# Mutating an antibody against a RelE-family toxin

The starting design is an antibody Fv that sits across the N-terminal strand of a RelE-family toxin from Campylobacterales, reaching onto the helices alongside. All structures and binding outcomes here are computed predictions, not measurements.

Target: MSYEVNVVDEFKKDVKKLFKKYKSIKGDILELIEVLEEDYSVGIHLGNDLYKIRVKNSDVGGKSGGYRVIYYTKLSNNSVYLLTIYSKTQKENIDVKILQPIIDKLNKVVDGEG

Starting design: VH: QVQLKQSDAELVKPGASVKISCKASGYDFEEFQMHWVKQKPEQGLDWIGYIPVFFGLAKYNEKFKDKVTLTADKSSSTASMHLNSLTSEDSAVYFCKRGGKKNQYWGQGTTLTVSS VL: DILMTQSHKFMSTSVGDRVSITCKASQDIKNFLAWYQQKPGRSPKVLIYSASNRNTGVPDRFTGSGSGTDFTLTISNVQSEDLTDYFCQQSYQMPRTFGVGTKLELK

This is the structural model for those sequences.
Amino acid sequence: MSYEVNVVDEFKKDVKKLFKKYKSIKGDILELIEVLEEDYSVGIHLGNDLYKIRVKNSDVGGKSGGYRVIYYTKLSNNSVYLLTIYSKTQKENIDVKILQPIIDKLNKVVDGEG
Amino acid sequence: QVQLKQSDAELVKPGASVKISCKASGYDFEEFQMHWVKQKPEQGLDWIGYIPVFFGLAKYNEKFKDKVTLTADKSSSTASMHLNSLTSEDSAVYFCKRGGKKNQYWGQGTTLTVSS
Amino acid sequence: DILMTQSHKFMSTSVGDRVSITCKASQDIKNFLAWYQQKPGRSPKVLIYSASNRNTGVPDRFTGSGSGTDFTLTISNVQSEDLTDYFCQQSYQMPRTFGVGTKLELK
Repeated sequence: MSYEVNVVDEFKKDVKKLFKKYKSIKGDILELIEVLEEDYSVGIHLGNDLYKIRVKNSDVGGKSGGYRVIYYTKLSNNSVYLLTIYSKTQKENIDVKILQPIIDKLNKVVDGEG
Repeated sequence: QVQLKQSDAELVKPGASVKISCKASGYDFEEFQMHWVKQKPEQGLDWIGYIPVFFGLAKYNEKFKDKVTLTADKSSSTASMHLNSLTSEDSAVYFCKRGGKKNQYWGQGTTLTVSS
Repeated sequence: DILMTQSHKFMSTSVGDRVSITCKASQDIKNFLAWYQQKPGRSPKVLIYSASNRNTGVPDRFTGSGSGTDFTLTISNVQSEDLTDYFCQQSYQMPRTFGVGTKLELK
């Protein structure tokens, strides 16, 4: 496992909301974590160390179900941070600018900002 | 401040089981992994495994797969390692360690002595 | 498993000297290498992560270098508190593995 995969508070909140409807969500994310631990670059690169990837939704049949996960790579620390998850039915792309406050908060914690 | 406080030293008989605990404070327990490391005198360090606390499914070094069970209790912010079928080879200092490569935090260690 | 070899179990030095401790991986681990210091009775302390990045609060006299299979921890201007144990650890592949350590002693 070359990369350490962690979560941020915003991701946990998203999972809790989706869990109300999709009880298998944590298992589906664990499969993603196993992949990202070996290769952070499997998602679509969005620039600024951000990636997007599709994750199956085991609670939904058919092709229209699924999650999108946005993750941040801090390669100087060999780490990946899951920032947010949303269901495919939301259809809108997330504006990466709304993620910047999450990234800034994360880097304050990780870098030991005093 | 980030702290990991481990349970006290244990003296146990061969064949018994033991649980070593690691109580976390000063950070969001669920946001990081918890790792466990074994250190025997004169023999260096062995990585045991880790648990991604938010998801709860531990992963193990194959060497320890049948010896160790890792758990995490989110309500008490406590990670635990259960060792079964103890032998003298299990006598060591055991450390918990929060995930992270830069900001690494280690527990103080728990000495386990298995005496025949 | 990836074998991490530290060729010297013991190294002798003097305060003020420059010393280099080596670590060799049995396969290419890129930069997924950390250096730890451990004093007797204490938990390990990370000095260097990702082969060359100094951890917070670690003095400038500690420098990590190398990539691939050959890695070096260099201590310039050795201080008396530096006379302790150092070991490397790879995190490229599961299971994570450690070198057996190098004890730095007063000459």

Binder residues carry H: (heavy) or L: (light), target residues have no prefix, and numbering is sequential along each chain.

CDR-H1 follows the strand from Glu4 to Val8. In CDR-H2, H:Phe54 and H:Phe55 cover a hydrophobic patch including Val7, Val15, Ile29 and Ile33, while H:Tyr50 and H:Lys59 meet Glu37. CDR-H3 and the light chain gather around Ser2, Asn77 and Asn78.

## Step 1: H:Tyr50→Pro

H:Tyr50 rests against Met1 and hydrogen-bonds to Glu37. The predicted binding outlook with proline is strongly negative. Proline makes no lasting contact, and the H:Lys59 salt bridge to Glu34 also disappears. Losing the hydroxyl probably hurts, and proline may distort the backbone too.

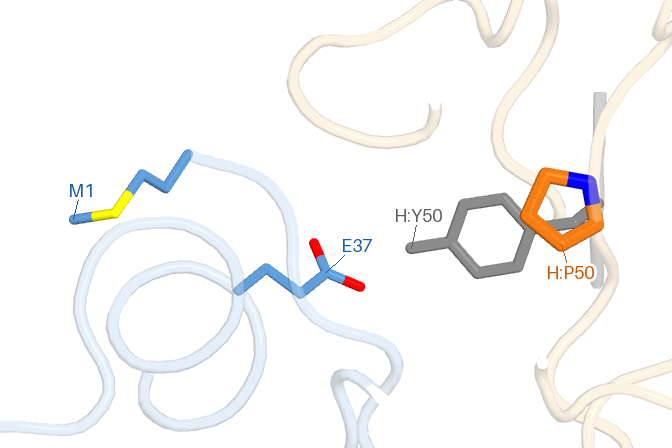
H:Tyr50→Pro near Met1 and Glu37, with the old side chain gray, the new one orange and target residues blue. Only one of the repeated predictions is pictured each time, with dashes for its possible hydrogen bonds; the discussion ignores those that don't recur across predictions.

## Step 2: H:Lys101→Ala

In CDR-H3, H:Lys101 bonds to the Ser2 backbone and touches Asn78. The binder bearing alanine is predicted to outperform the start and becomes the working design. Alanine nestles against Asn77 and Asn78, bonding to Asn77 through its backbone. A shorter side chain may let the loop settle closer.

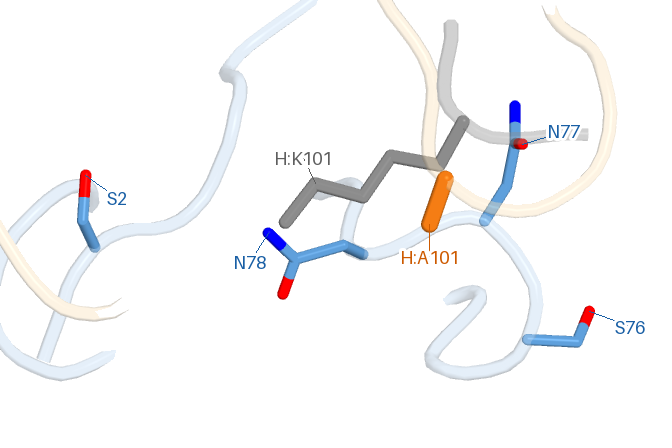
H:Lys101→Ala with Ser2, Ser76, Asn77 and Asn78.

## Step 3: H:Phe54→Tyr

H:Phe54 lies against Val7, Lys12 and Val15. Swapped into the working design, tyrosine leaves predicted binding about the same and is not kept. It retains the Val7 and Lys12 contacts, and its hydroxyl apparently adds nothing useful.

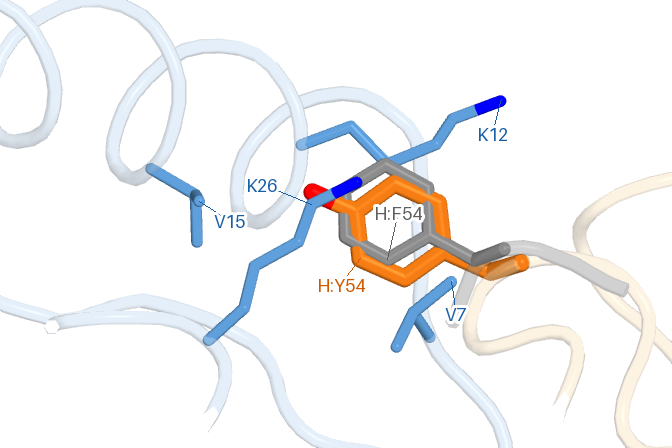
H:Phe54→Tyr among Val7, Lys12, Val15 and Lys26.

## Step 4: H:Phe32→Tyr + H:Tyr50→Leu + H:Lys59→Tyr

H:Phe32 in CDR-H1 grazes Asn6 and Tyr81, H:Tyr50 bonds to Glu37, and H:Lys59 pairs with Glu34 and Glu37. For modelled binding, this combination is very harmful. The new tyrosines only brush the target, and leucine finds no stable partner. Abandoning the glutamates is a plausible cause.

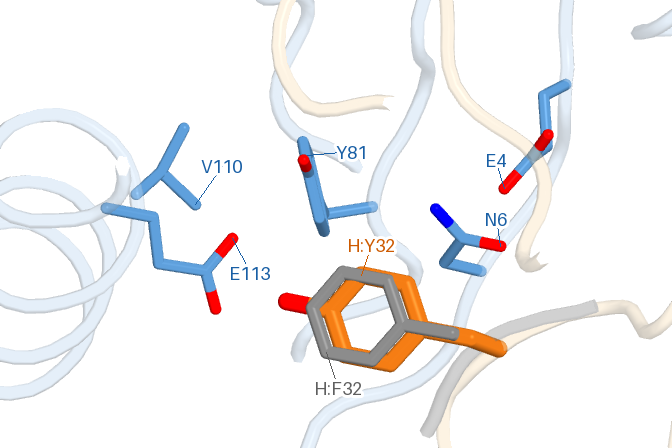
H:Phe32→Tyr with Glu4, Asn6, Tyr81, Val110 and Glu113.

## Step 5: H:Asn103→Pro + L:Thr56→Ile + L:Arg96→Val

All three original residues make hydrogen bonds: H:Asn103 to Asn77 and Val110, L:Thr56 to Gly114, and L:Arg96 to Ser2. This variant is predicted to lower affinity. Proline still touches Val110 and isoleucine Gly114, but those bonds are gone, suggesting that nonpolar contact does not replace them.

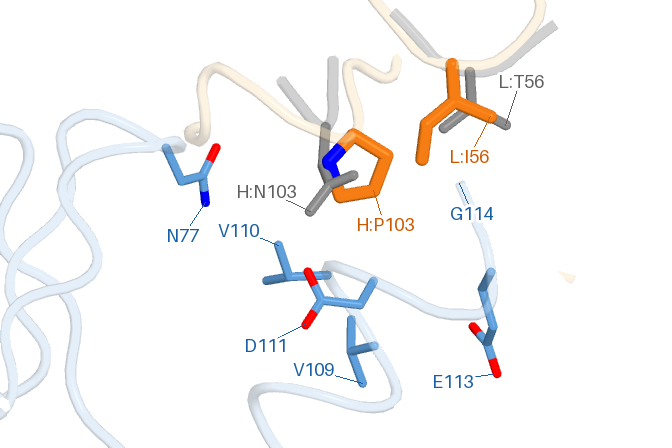
H:Asn103→Pro + L:Thr56→Ile near Asn77, Val110 and Gly114.

## Step 6: H:Tyr50→Glu + H:Phe54→Met + L:Tyr92→His

H:Tyr50 bonds to Glu37, H:Phe54 covers the hydrophobic patch, and L:Tyr92 in CDR-L3 engages Met1 and Ser2. The computed outcome for target engagement is a large loss. Methionine and histidine preserve their predecessors' contacts, so suspicion falls on the new glutamate, whose negative charge sits beside Glu37.

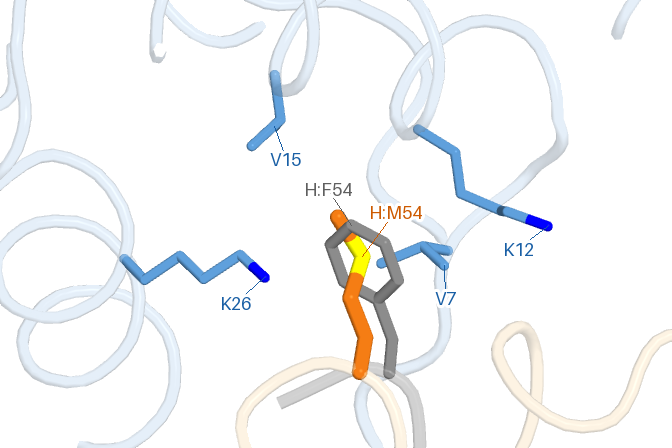
H:Phe54→Met among Val7, Lys12, Val15 and Lys26.

## Step 7: H:Phe32→Leu + L:Lys30→Ile + L:Ser91→Gly

These residues skim the target: H:Phe32 at Asn6 and Tyr81, L:Lys30 at Met1, and L:Ser91 at Ser2 and Asn78. The modelled binding outlook is negative. Leucine gains packing with Asn6 and isoleucine with Met1, but CDR-H3 loses hydrogen bonds to Asn77 and Val110, which may outweigh those gains.

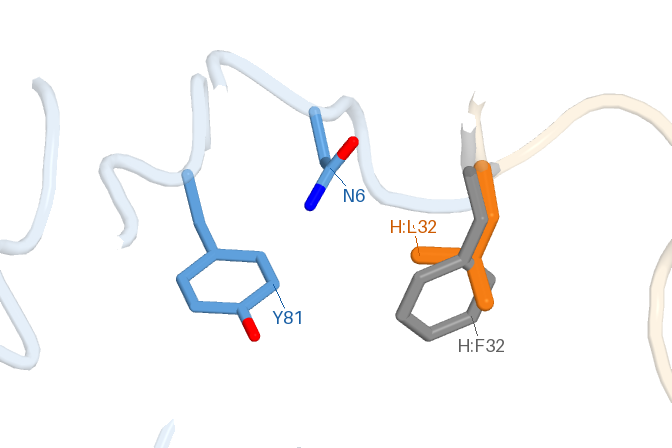
H:Phe32→Leu beside Asn6 and Tyr81.

## Step 8: H:Tyr27→Gly + H:Phe54→Met + H:Asn103→Leu

H:Tyr27 in CDR-H1 just reaches Glu113, H:Phe54 sits on the hydrophobic patch, and H:Asn103 bonds to Asn77 and Val110. The binder bearing these mutations is predicted to fall far short of the working design. Its placement on the target is too uncertain for contacts to explain why.

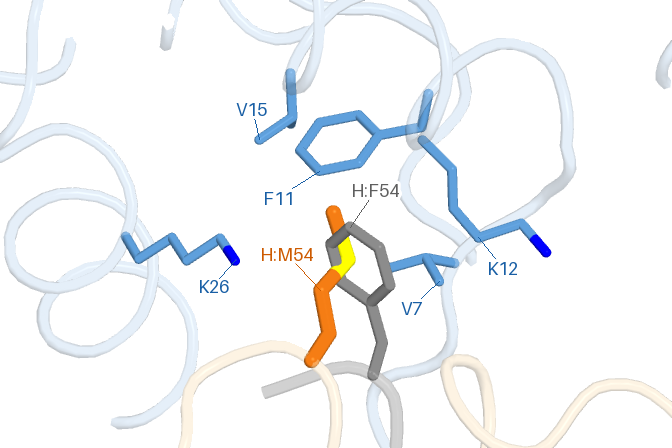
H:Phe54→Met with Val7, Phe11, Lys12, Val15 and Lys26.

## Step 9: H:Pro52→Thr + H:Asn103→Gln + L:Ser91→Asp

H:Pro52 has no consistent target partner, H:Asn103 holds Asn77 and Val110, and L:Ser91 skims Ser2 and Asn78. Swapped in together, the mutations hardly alter predicted binding and are set aside. Glutamine makes only glancing contact, but a new salt bridge from H:Lys102 to Asp111 may compensate.

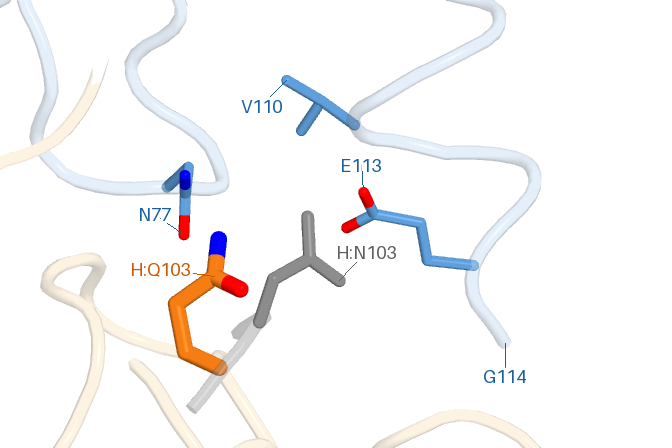
H:Asn103→Gln near Asn77, Val110, Glu113 and Gly114.

## Step 10: H:Lys102→Glu

H:Lys102 in CDR-H3 bonds to Ser76 and Asn77 through its backbone. For predicted binding, the charge reversal is harmful. Glutamate bonds to Asn77 and touches Val110, but lies near Asp111, and H:Ala101 loses its bonds to Asn77. Repulsion from Asp111 may be shifting the loop.

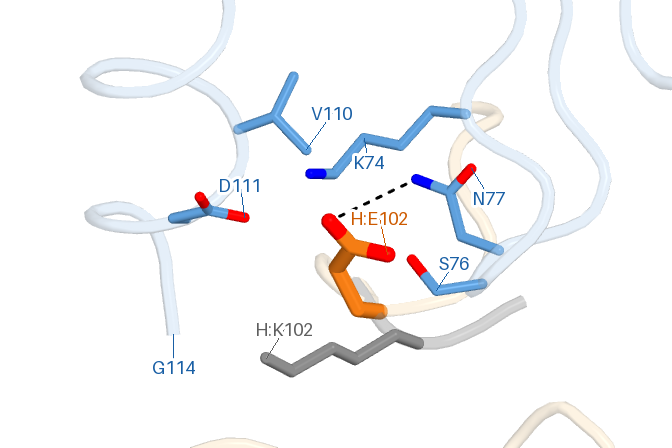
H:Lys102→Glu with Ser76, Asn77, Val110 and Asp111.

## Step 11: H:Lys59→Tyr

H:Lys59 forms salt bridges with Glu34 and Glu37. Tried alone, the tyrosine variant is predicted to lower affinity. The ring scarcely reaches Glu34 and both bridges vanish, suggesting that this acidic patch prefers a positive partner.

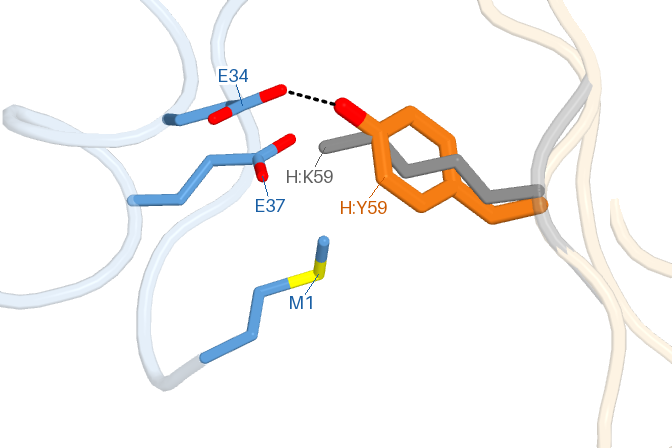
H:Lys59→Tyr near Met1, Glu34 and Glu37.

## Step 12: H:Glu31→Met

H:Glu31 in CDR-H1 touches Val7 and Val8 and bonds to the backbones of Val7 and Asp9, close to Asp9's negative charge. The expected outcome for binding is an improvement, and methionine joins the working design. It keeps the backbone bond to Val7 and leans against Tyr81, probably trading repulsion for hydrophobic contact.

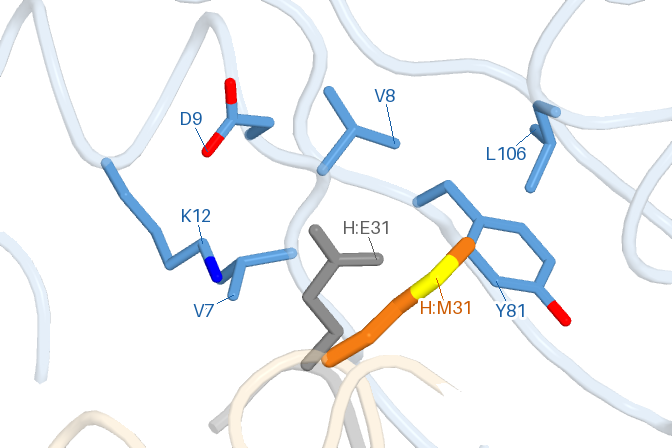
H:Glu31→Met with Val7, Val8, Asp9 and Tyr81.

## Step 13: H:Pro52→Leu + H:Leu57→Ser + H:Gly100→Leu

In CDR-H2, H:Pro52 lacks a regular contact and H:Leu57 touches Leu30. In CDR-H3, the H:Gly100 backbone bonds to Glu4. The predicted binding outlook is positive, and all three mutations are carried forward. H:Leu52 reaches Ile33, H:Leu100 meets Asn78, and serine still touches Leu30. The leucines may fill spare space, though no single mutation can be credited.

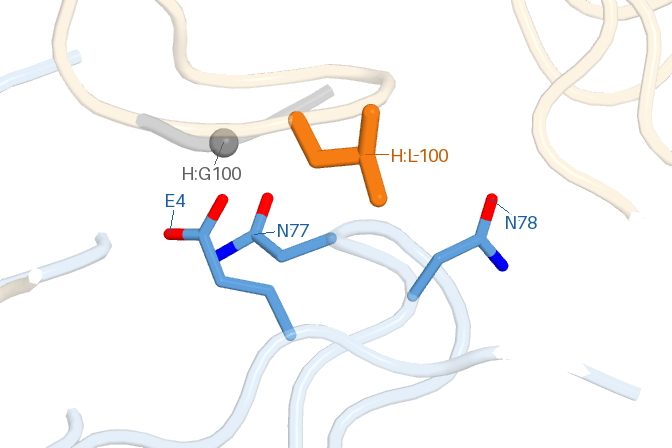
H:Gly100→Leu beside Glu4, Asn77 and Asn78.

## Step 14: L:Arg96→Tyr

L:Arg96 in CDR-L3 hydrogen-bonds to Ser2. The binder bearing tyrosine is predicted to perform like the working design, so arginine stays. The ring rests against Ser2, perhaps making up for the lost bond.

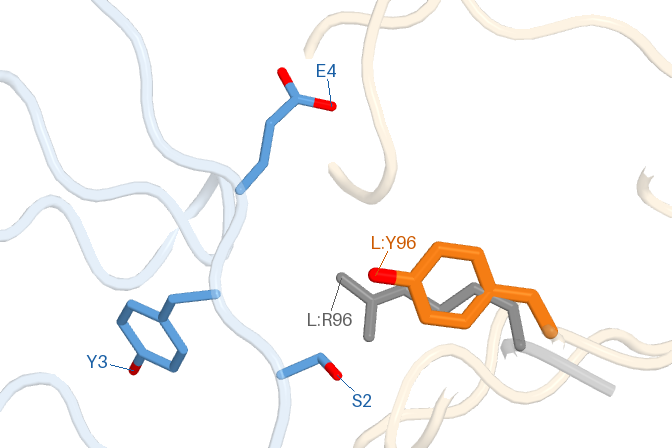
L:Arg96→Tyr near Ser2, Tyr3 and Glu4.

## Step 15: H:Arg98→Gly + H:Ala101→Leu + L:Ser50→Arg

H:Arg98 forms a salt bridge with Glu113, H:Ala101 contacts Asn77 and Asn78, and L:Ser50 in CDR-L2 grazes Asn78. Swapped into the working design, the trio impairs modelled binding. Leucine keeps alanine's partners and L:Arg50 bonds to Leu75 and Asn78. Losing the Glu113 bridge and the H:Lys102 backbone bond to Ser76 may cost more than that adds.

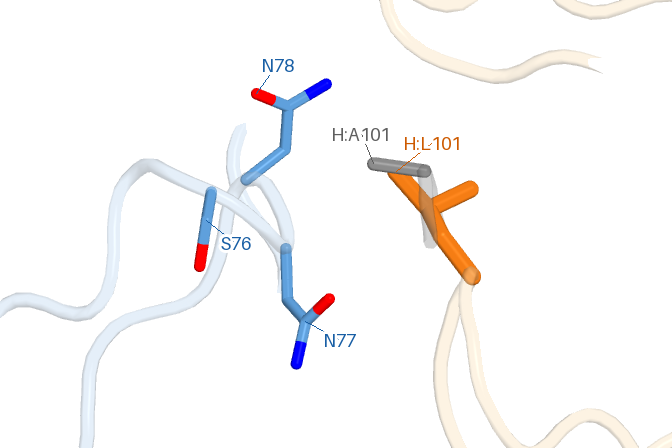
H:Ala101→Leu with Ser76, Asn77 and Asn78.

## Step 16: H:Lys102→Gln

H:Lys102 now lies against Ser76, bonded backbone to backbone. For predicted binding, glutamine is inconsequential, and lysine stays. Both contacts survive. Together with step 10, this suggests that avoiding a negative charge matters more here than keeping a positive one.

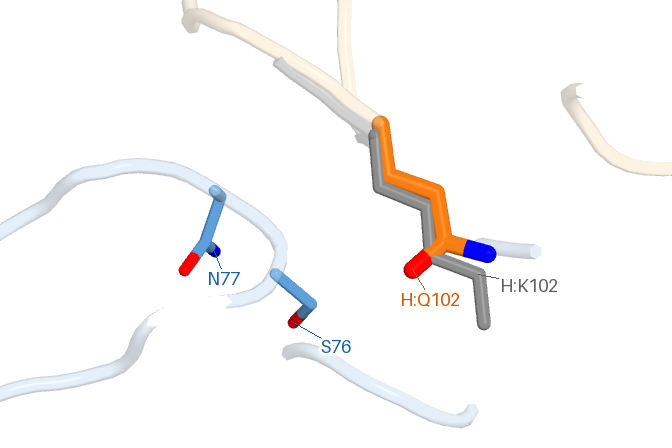
H:Lys102→Gln beside Ser76 and Asn77.

## The resulting design

The best design carries H:Glu31→Met + H:Pro52→Leu + H:Leu57→Ser + H:Gly100→Leu + H:Lys101→Ala. It is predicted to bind far better than the start, with a confidently modelled interface.

Its sequence: VH: QVQLKQSDAELVKPGASVKISCKASGYDFEMFQMHWVKQKPEQGLDWIGYILVFFGSAKYNEKFKDKVTLTADKSSSTASMHLNSLTSEDSAVYFCKRGLAKNQYWGQGTTLTVSS VL: DILMTQSHKFMSTSVGDRVSITCKASQDIKNFLAWYQQKPGRSPKVLIYSASNRNTGVPDRFTGSGSGTDFTLTISNVQSEDLTDYFCQQSYQMPRTFGVGTKLELK

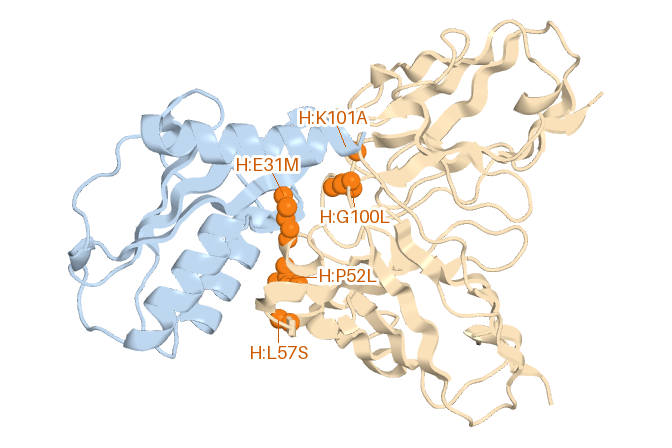
The whole final complex, with the target pale blue, the binder pale orange and side chains that differ from the start as orange spheres.

## What this target wants

The predictions favor a hydrogen-bond donor and a positive charge facing Glu37, supplied by H:Tyr50 and H:Lys59. Every variant replacing H:Tyr50 fares far worse, though only proline is tried alone. The neighboring hydrophobic patch takes large nonpolar side chains, namely H:Leu52, H:Phe54 and H:Phe55, with tyrosine tolerated in place of H:Phe54.

Along the N-terminal strand, backbone bonds to Ser2 and Val7 anchor the modelled binder, and methionine reaching Tyr81 is preferred to glutamate at H:31. Around Asn77 and Asn78, the models favor small alanine over lysine at H:101 and accommodate leucine at H:100.

They argue against acidic side chains near Asp9, Asp111 and probably Glu37. More tentatively, since those mutations come in groups, they also discourage giving up CDR-H3's polar contacts for extra packing.